# Shaping a minibinder against ribosomal protein uL6

The target is uL6, a protein of the large ribosomal subunit.

Target sequence: MSRIGKAPIQIPGAVKVNVKGDTVQIEGPKGKLSQSFHPDMVIELEDGVLTVKRPSDSRDHRSLHGLTRALLNNMVVGVSDGFTRVLLIEGVGYRAEMKGSTLVLNVGYSHPVEFAPPKDVKYEVEDRGKKIIVSGIDKQVVGELAALIRKQRPPEPYKGKGVRYEGEYVRRKAGKAGKV

The binder is a 73-residue miniprotein that approaches it with two helices.

Starting binder sequence: GETIEELKEELEFSKEQLKFFEELIKKYEKDSNSAGKAILFIAKMMARQYKRAVREYEEELERRRKEKEEEKQ

Structure prediction before any mutation:
């Protein structure tokens, strides 16, 4: 059926799924997530397989169908494997450290900036304080936390000093006149 | 080592951050899903930190203003 466009979501043996109307609860080794979805989307669990069906091939239903599948897949992956974002710190004197479970940033302000972990989130610091690992079961939370951490001192364009995503391209300005 | 100008820059940044997190609190305060609750938790924590930072920077700048006035006498 064209209304089941992408492959169904296989549920790992350690993951439990409960579908009640348009609300789905998913529990796994790393935690539990619950979310409600657009009521037009039909979500079914059979034989360890989670599927999403749309009522029509309208543009809106195709978009909602894809979004719903993606969000459900993220929930399954999140409670089983988890999600991770990595941040890198550049700059002399800039570093992160752990204070118990709390992430502490020293990025040039007169005071440290502290991030206590919300539920189901973990921070790790490596590379002598130059590498931050943000892990959690909710992809949105991990992504938004990583963005908030970077925002405290984004990379500056001359030396790249600051907090950036691993793999992020940082545009550098020339130190001398090279402008037209 | 902070100069008065550096303290003023940090104060302004802290005020901008406080405003940002207060708006984030407002955005997520009625959100019932787990992601929204986690973000609200962080936003409240960050707002408290920056509110304290704003207060401390304002107090330090006032202290330095008084010291400068006393040195003129």
């Amino acid at each position: 059926m064209s209304r089941i466009g992408k492959a169904p979501i296989q549920i790992p043996g350690a993951v439990k799924v409960n579908v009640k109307g348009d609300t789905v609860q998913i529990e796994g080794p790393k935690g539990k997530l619950s979310q409600s979805f657009h009521p037009d989307m039909v979500i079914e669990l059979e034989d360890g397989v989670l599927t999403v069906k749309r009522p029509s091939d309208s543009r809106d239903h195709r978009s909602l169908h894809g979004l719903t599948r993606a969000l459900l897949n993220n929930m399954v992956v999140g409670v089983s494997d988890g999600f991770t974002r990595v941040l890198l710190i550049e700059g002399v004197g800039y570093r992160a450290e752990m204070k118990g479970s709390t992430l502490v940033l020293n990025v040039g302000y007169s005071h440290p900036v502290e991030f206590a972990p919300p539920k189901d989130v973990k921070y790790e610091v490596e590379d002598r304080g130059k590498k931050i690992i943000v892990s959690g079961i909710d992809k949105q939370v991990v992504g938004e936390l990583a963005a908030l951490i970077r925002k405290q001192r984004p990379p500056e364009p001359y030396k790249g000093k600051g907090v950036r995503y691993e793999g992020e391209y940082v545009r550098r300005k020339a130190g001398k006149a090279g402008k037209v | 080592g902070e100069t008065i100008e550096e303290l003023k820059e940090e104060l302004e940044f802290s005020k901008e951050q406080l405003k940002f997190f207060e708006e984030l609190i407002k955005k997520y305060e009625k959100d019932s899903n787990s992601a929204g609750k986690a973000i609200l938790f962080i936003a409240k924590m960050m707002a408290r930190q920056y509110k304290r930072a704003v207060r401390e920077y304002e107090e330090e700048l006032e202290r330095r203003r008084k010291e400068k006035e006393e040195e003129k006498q």

The site on the target combines a loop (Tyr109 to Pro112), a strand (Val113 to Phe115), a second loop (Ala116 to Pro118) and a helix presenting Val141, Glu144, Leu145, Leu148, Lys151 and Gln152. The binder's first helix lies against Tyr109 and Leu148, while its second follows the stretch from Ser110 to Pro118.

All structures and effects here come from computer prediction, and none has been confirmed by experiment. Each mutant is made from, and compared with, the best design so far, called the parent.

## 1. Position 41

Glutamine in place of the binder's Phe41 comes out far behind in the prediction. In the parent, this second-helix ring rests on the target's Ala116 and Pro118, whereas the mutant cannot be placed reliably on the target. Aromatic faces pair well with proline rings, and a flexible, polar amide is probably a poor replacement. Phe41 stays.

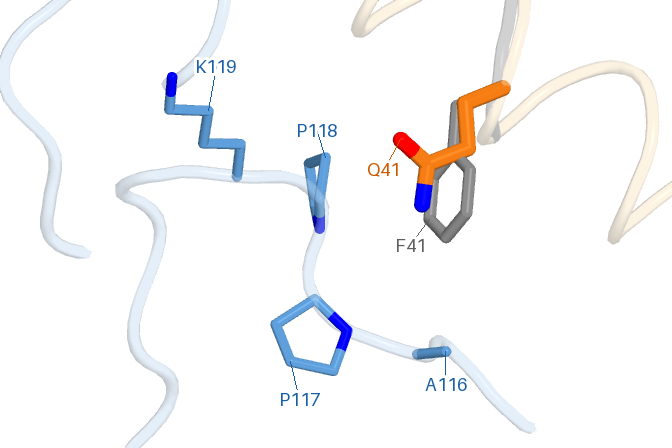
Glutamine in place of Phe41 near the target's Ala116 and Pro118, with the old side chain gray, the new one orange and target residues blue. In every panel, a dashed line is a polar contact in that particular model; a bond that most other predictions lack is treated as absent in the text.

## 2. Position 10

Histidine in place of Glu10, in the binder's first helix, improves predicted binding. The glutamate packs against the target's Tyr109 and hydrogen-bonds to Ser110, including its backbone. Histidine keeps the packing without those bonds, and the binder's Glu2 now leans on Ser110. A ring may suit the neighboring tyrosine better than a charged carboxylate does. This mutant becomes the parent.

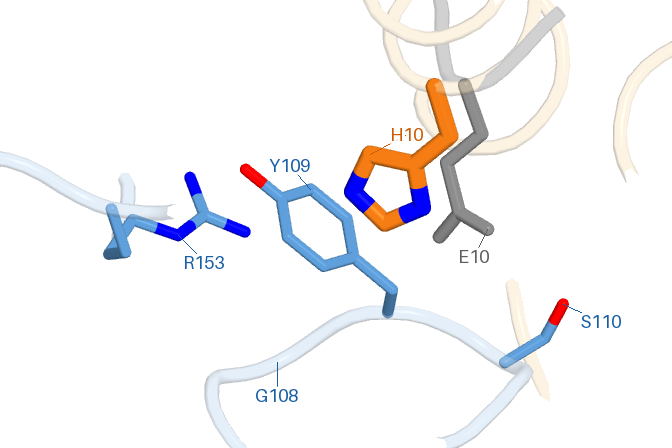
Histidine in place of Glu10, beside the target's Tyr109 and Ser110.

## 3. Positions 41 and 53

With isoleucine in place of Phe41 and serine in place of Ala53, both in the binder's second helix, predicted affinity decreases sharply. The parent's Phe41 covers the target's Ala116 and Pro118, while Ala53 only grazes His111. The mutant has no dependable modelled position. Losing the ring is the likelier cause, given the glutamine result, but serine may contribute. Neither substitution is kept.

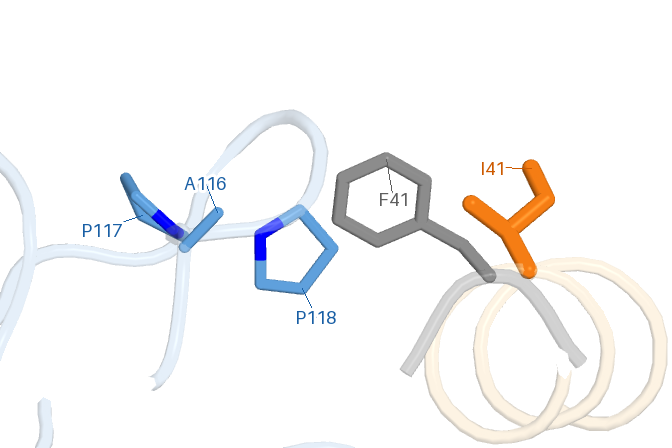
Isoleucine in place of Phe41, with the target's Ala116, Pro117 and Pro118.

## 4. Positions 38 and 42

Tryptophan in place of Ala38, together with methionine in place of Ile42, is predicted to weaken binding greatly. On the binder's second helix, Ala38 fits against the target's Pro118 and Val141, and Ile42 against Phe115, Pro118 and Leu145. No trustworthy complex emerges for the mutant. Both replacements are hydrophobic but reach farther, so crowding is plausible, although their effects cannot be separated. The parent stands.

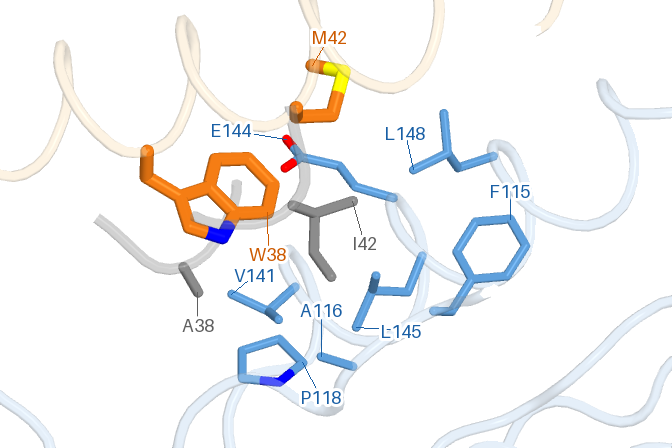
Tryptophan in place of Ala38 and methionine in place of Ile42, among the target's Phe115, Pro118, Val141 and Leu145.

## 5. Position 9

Predicted binding is much reduced by tyrosine in place of the binder's Glu9. This first-helix glutamate has no lasting contact with the target. Tyrosine gains a hydrogen bond to the target's Arg153, and the binder's Ile39 newly touches Gln140, so the contacts do not explain the drop. An extra hydrogen bond is no guarantee of a better design, and Glu9 is retained.

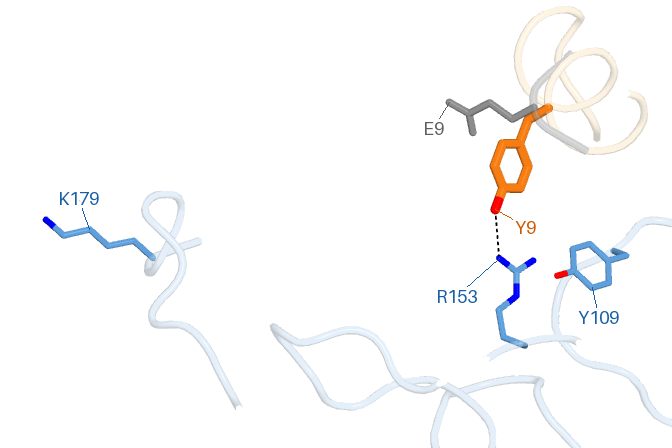
Tyrosine in place of Glu9, near the target's Tyr109, Arg153 and Lys179.

## 6. Position 24

Valine in place of the binder's Leu24 comes out behind in the prediction. Leucine reaches from the first helix to the target's Leu148, but valine makes no consistent contact. It is probably too short to help cover this hydrophobic patch, and it is also a poorer helix former. Leu24 remains.

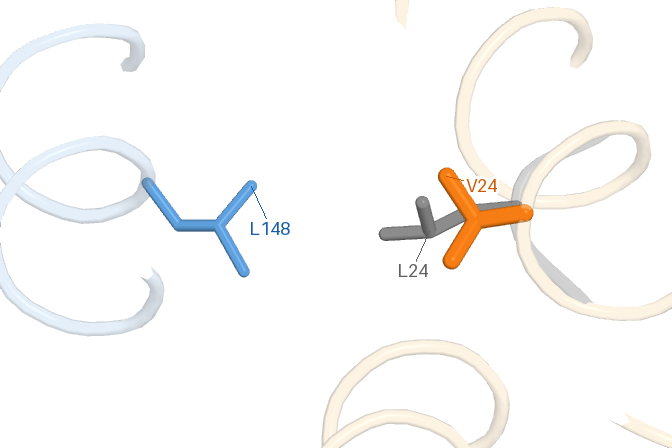
Valine in place of Leu24, opposite the target's Leu148.

## 7. Position 49

Asparagine in place of the binder's Gln49 brings a large decrease in predicted affinity. From the second helix, glutamine lies against the target's Glu114 and hydrogen-bonds to its backbone. With asparagine, the binder's placement becomes uncertain. The amide is the same but sits one carbon closer to the helix, which suggests that reach matters when the partner is a fairly rigid strand. The substitution is dropped.

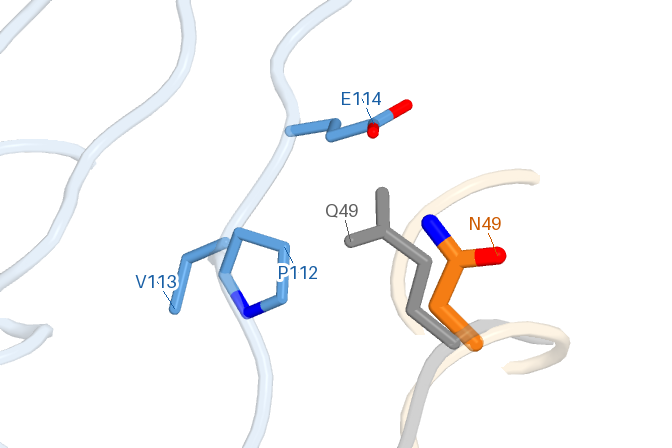
Asparagine in place of Gln49, alongside the target's Pro112, Val113 and Glu114.

## 8. Position 13

With arginine in place of Phe13, in the binder's first helix, predicted affinity increases. Phenylalanine touches the target's Tyr109 and Gln152, and arginine keeps only Tyr109. Its flat, positive end can interact favorably with an aromatic ring while tolerating water, which may suit this spot, though the contacts alone do not account for the gain. Arg13 joins His10 in the new parent.

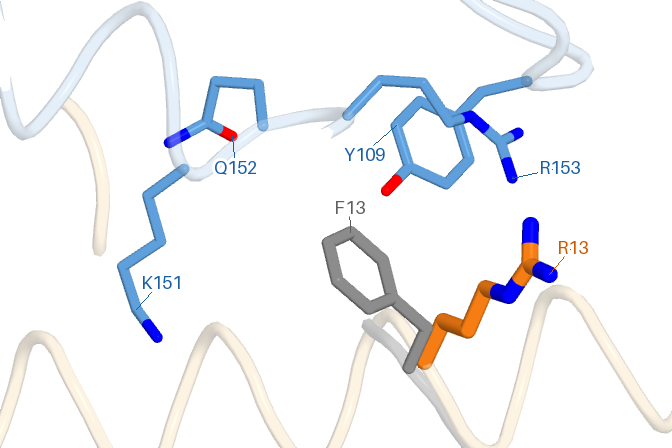
Arginine in place of Phe13, with the target's Tyr109, Gln152 and Arg153.

## 9. Positions 50 and 57

A mutant with glutamine in place of Tyr50 and asparagine in place of Tyr57 falls far behind in the prediction. In the binder's second helix, Tyr50 hydrogen-bonds to the target's Gln152, while Tyr57 bonds to Ser110 and packs on Ser110 and His111. Gln50 has no stable contact, Asn57 merely brushes the loop, and the binder's Phe21 loses the target's Leu148. The shorter amides apparently cannot span these gaps, although each one's share of the loss is unknown. Both tyrosines stay.

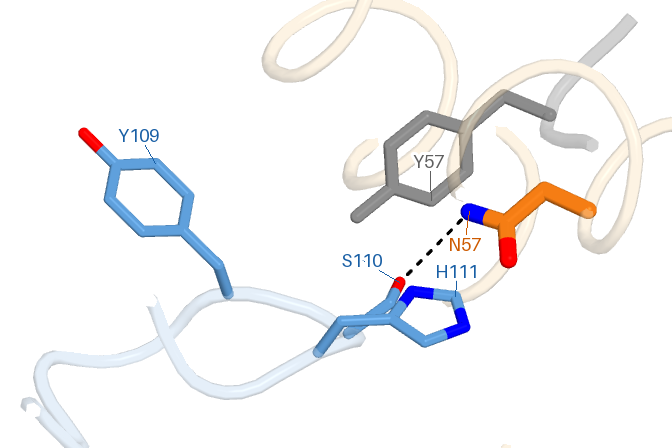
Asparagine in place of Tyr57, near the target's Tyr109, Ser110 and His111.

## 10. Positions 36 and 42

Alanine in place of Gly36, combined with valine in place of Ile42, is predicted to strengthen binding. Both sit in the binder's second helix. Position 36 has no regular target contact before or after, and valine still meets the target's Phe115, Pro118 and Leu145. Elsewhere, the binder's Tyr28 gains a hydrogen bond to Glu144, and its Ile39 gains packing on Val141. Alanine may steady the helix, or the smaller valine may let it settle closer; neither is tested alone. Both are carried forward.

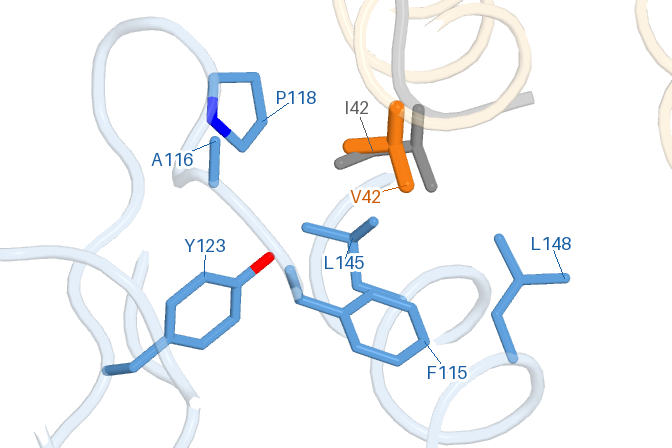
Valine in place of Ile42, facing the target's Phe115, Pro118 and Leu145.

## 11. Position 2

Methionine in place of the binder's Glu2 leaves predicted binding essentially unchanged. Glutamate, in the loop at the start of the chain, hydrogen-bonds to the target's Ser110, whereas methionine hardly reaches it. A bond from a probably mobile chain end seems to be worth little. The parent is kept.

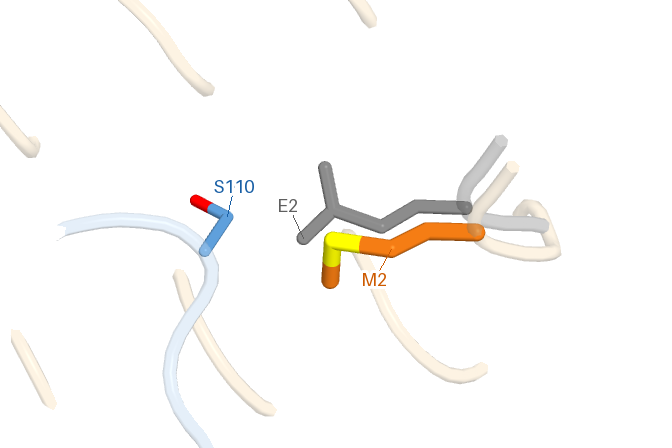
Methionine in place of Glu2, near the target's Ser110.

## 12. Position 46

Predicted affinity decreases with threonine in place of the binder's Met46. Methionine extends from the second helix onto the target's Val113 and Phe115, while threonine only skims Glu114 and Phe115. The short, partly polar side chain probably leaves this hydrophobic surface poorly covered. Met46 is retained.

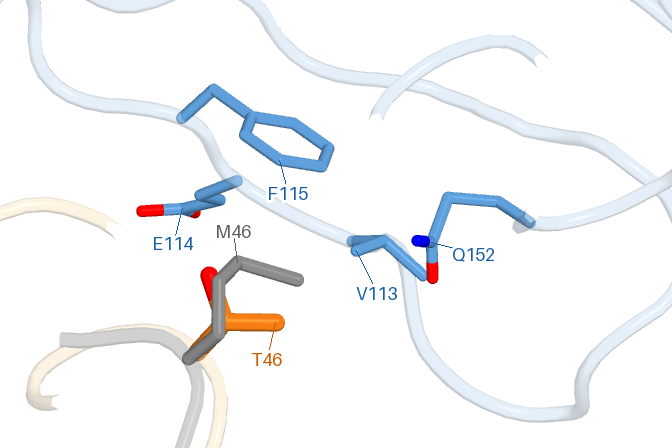
Threonine in place of Met46, opposite the target's Val113, Glu114 and Phe115.

## 13. Positions 41 and 46

Leucine in place of Phe41, paired with arginine in place of Met46, reduces predicted binding heavily. The binder's Phe41 spans the target's Ala116, Pro117 and Pro118, but leucine holds only Pro118. Arginine preserves methionine's contacts with Val113 and Phe115 and adds a hydrogen bond to the Glu114 backbone. Meanwhile, packing on Glu114 passes from the binder's Gln49 to its Met45. Reduced proline coverage, a charge against hydrophobic residues, or both could be responsible. Neither substitution is adopted.

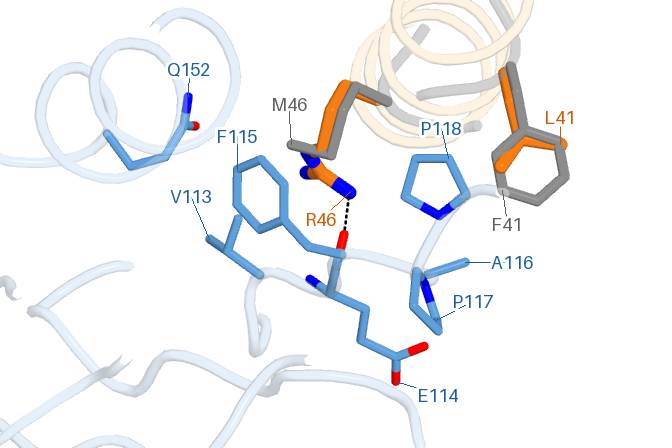
Leucine in place of Phe41 and arginine in place of Met46, along the target's Val113 to Pro118.

## 14. Position 2

Aspartate in place of the binder's Glu2 comes out about level in the prediction. It keeps the negative charge but trades the hydrogen bond to the target's Ser110 for a glancing contact. As with methionine, that bond appears dispensable. The parent keeps Glu2.

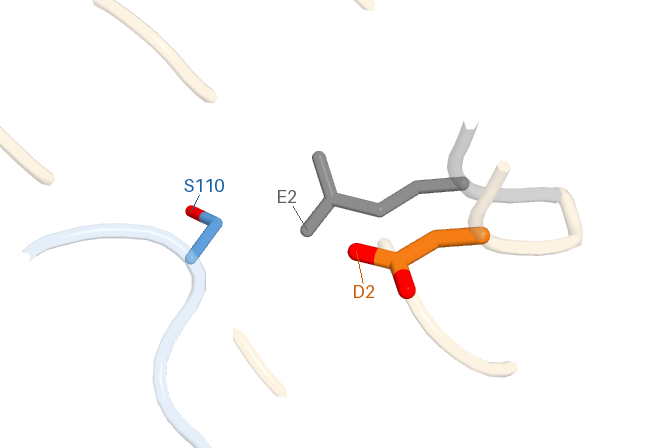
Aspartate in place of Glu2, near the target's Ser110.

## 15. Positions 52 and 66

With lysine in place of Arg52 and leucine in place of Lys66, predicted affinity is about the same. Neither of these positions in the binder's second helix engages the target consistently, before or after, which probably explains the indifference. The parent is unchanged.

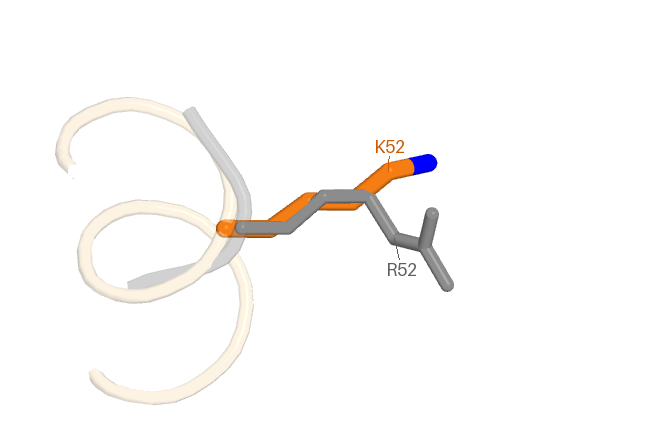
Lysine in place of Arg52, with no target residue close enough to be drawn.

## What this target wants from a binder

The best design is mutant 10, carrying His10, Arg13, Ala36 and Val42. It comes out far ahead of the starting binder in the prediction, with a confidently modelled interface in which His10 also hydrogen-bonds to the target's Ser110.

Final binder sequence: GETIEELKEHLERSKEQLKFFEELIKKYEKDSNSAAKAILFVAKMMARQYKRAVREYEEELERRRKEKEEEKQ

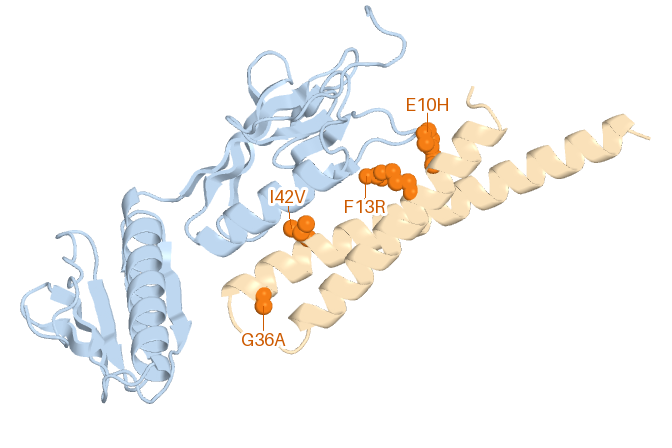
The final complex, with the target pale blue, the binder pale orange and side chains that differ from the start shown as orange spheres.

The predictions favor a closely fitted hydrophobic center. The binder's Phe41 covers the target's Ala116 to Pro118, and every mutant lacking it fares much worse. Compact Ala38 and Val42 sit against Pro118, with helix-friendly Ala36 nearby. Longer nonpolar side chains suit position 46, over the target's Val113 and Phe115, and position 24, which joins the binder's Phe20 and Phe21 on the target's Leu148.

Around that center, the predictions favor polar groups with enough reach: the binder's Gln49 to the Glu114 backbone, and its Tyr50 and Tyr57, tested only together, to Gln152 and Ser110. Histidine at 10 and arginine at 13 are preferred beside the target's Tyr109. Positions 2, 52 and 66 tolerate the substitutions tried.

The changes to avoid, as modelled, are shortening the side chains at 24, 46 or 49, replacing both tyrosines with amides, removing the ring at 41, putting bulkier or longer residues at 38 and 42 together, and placing tyrosine at 9.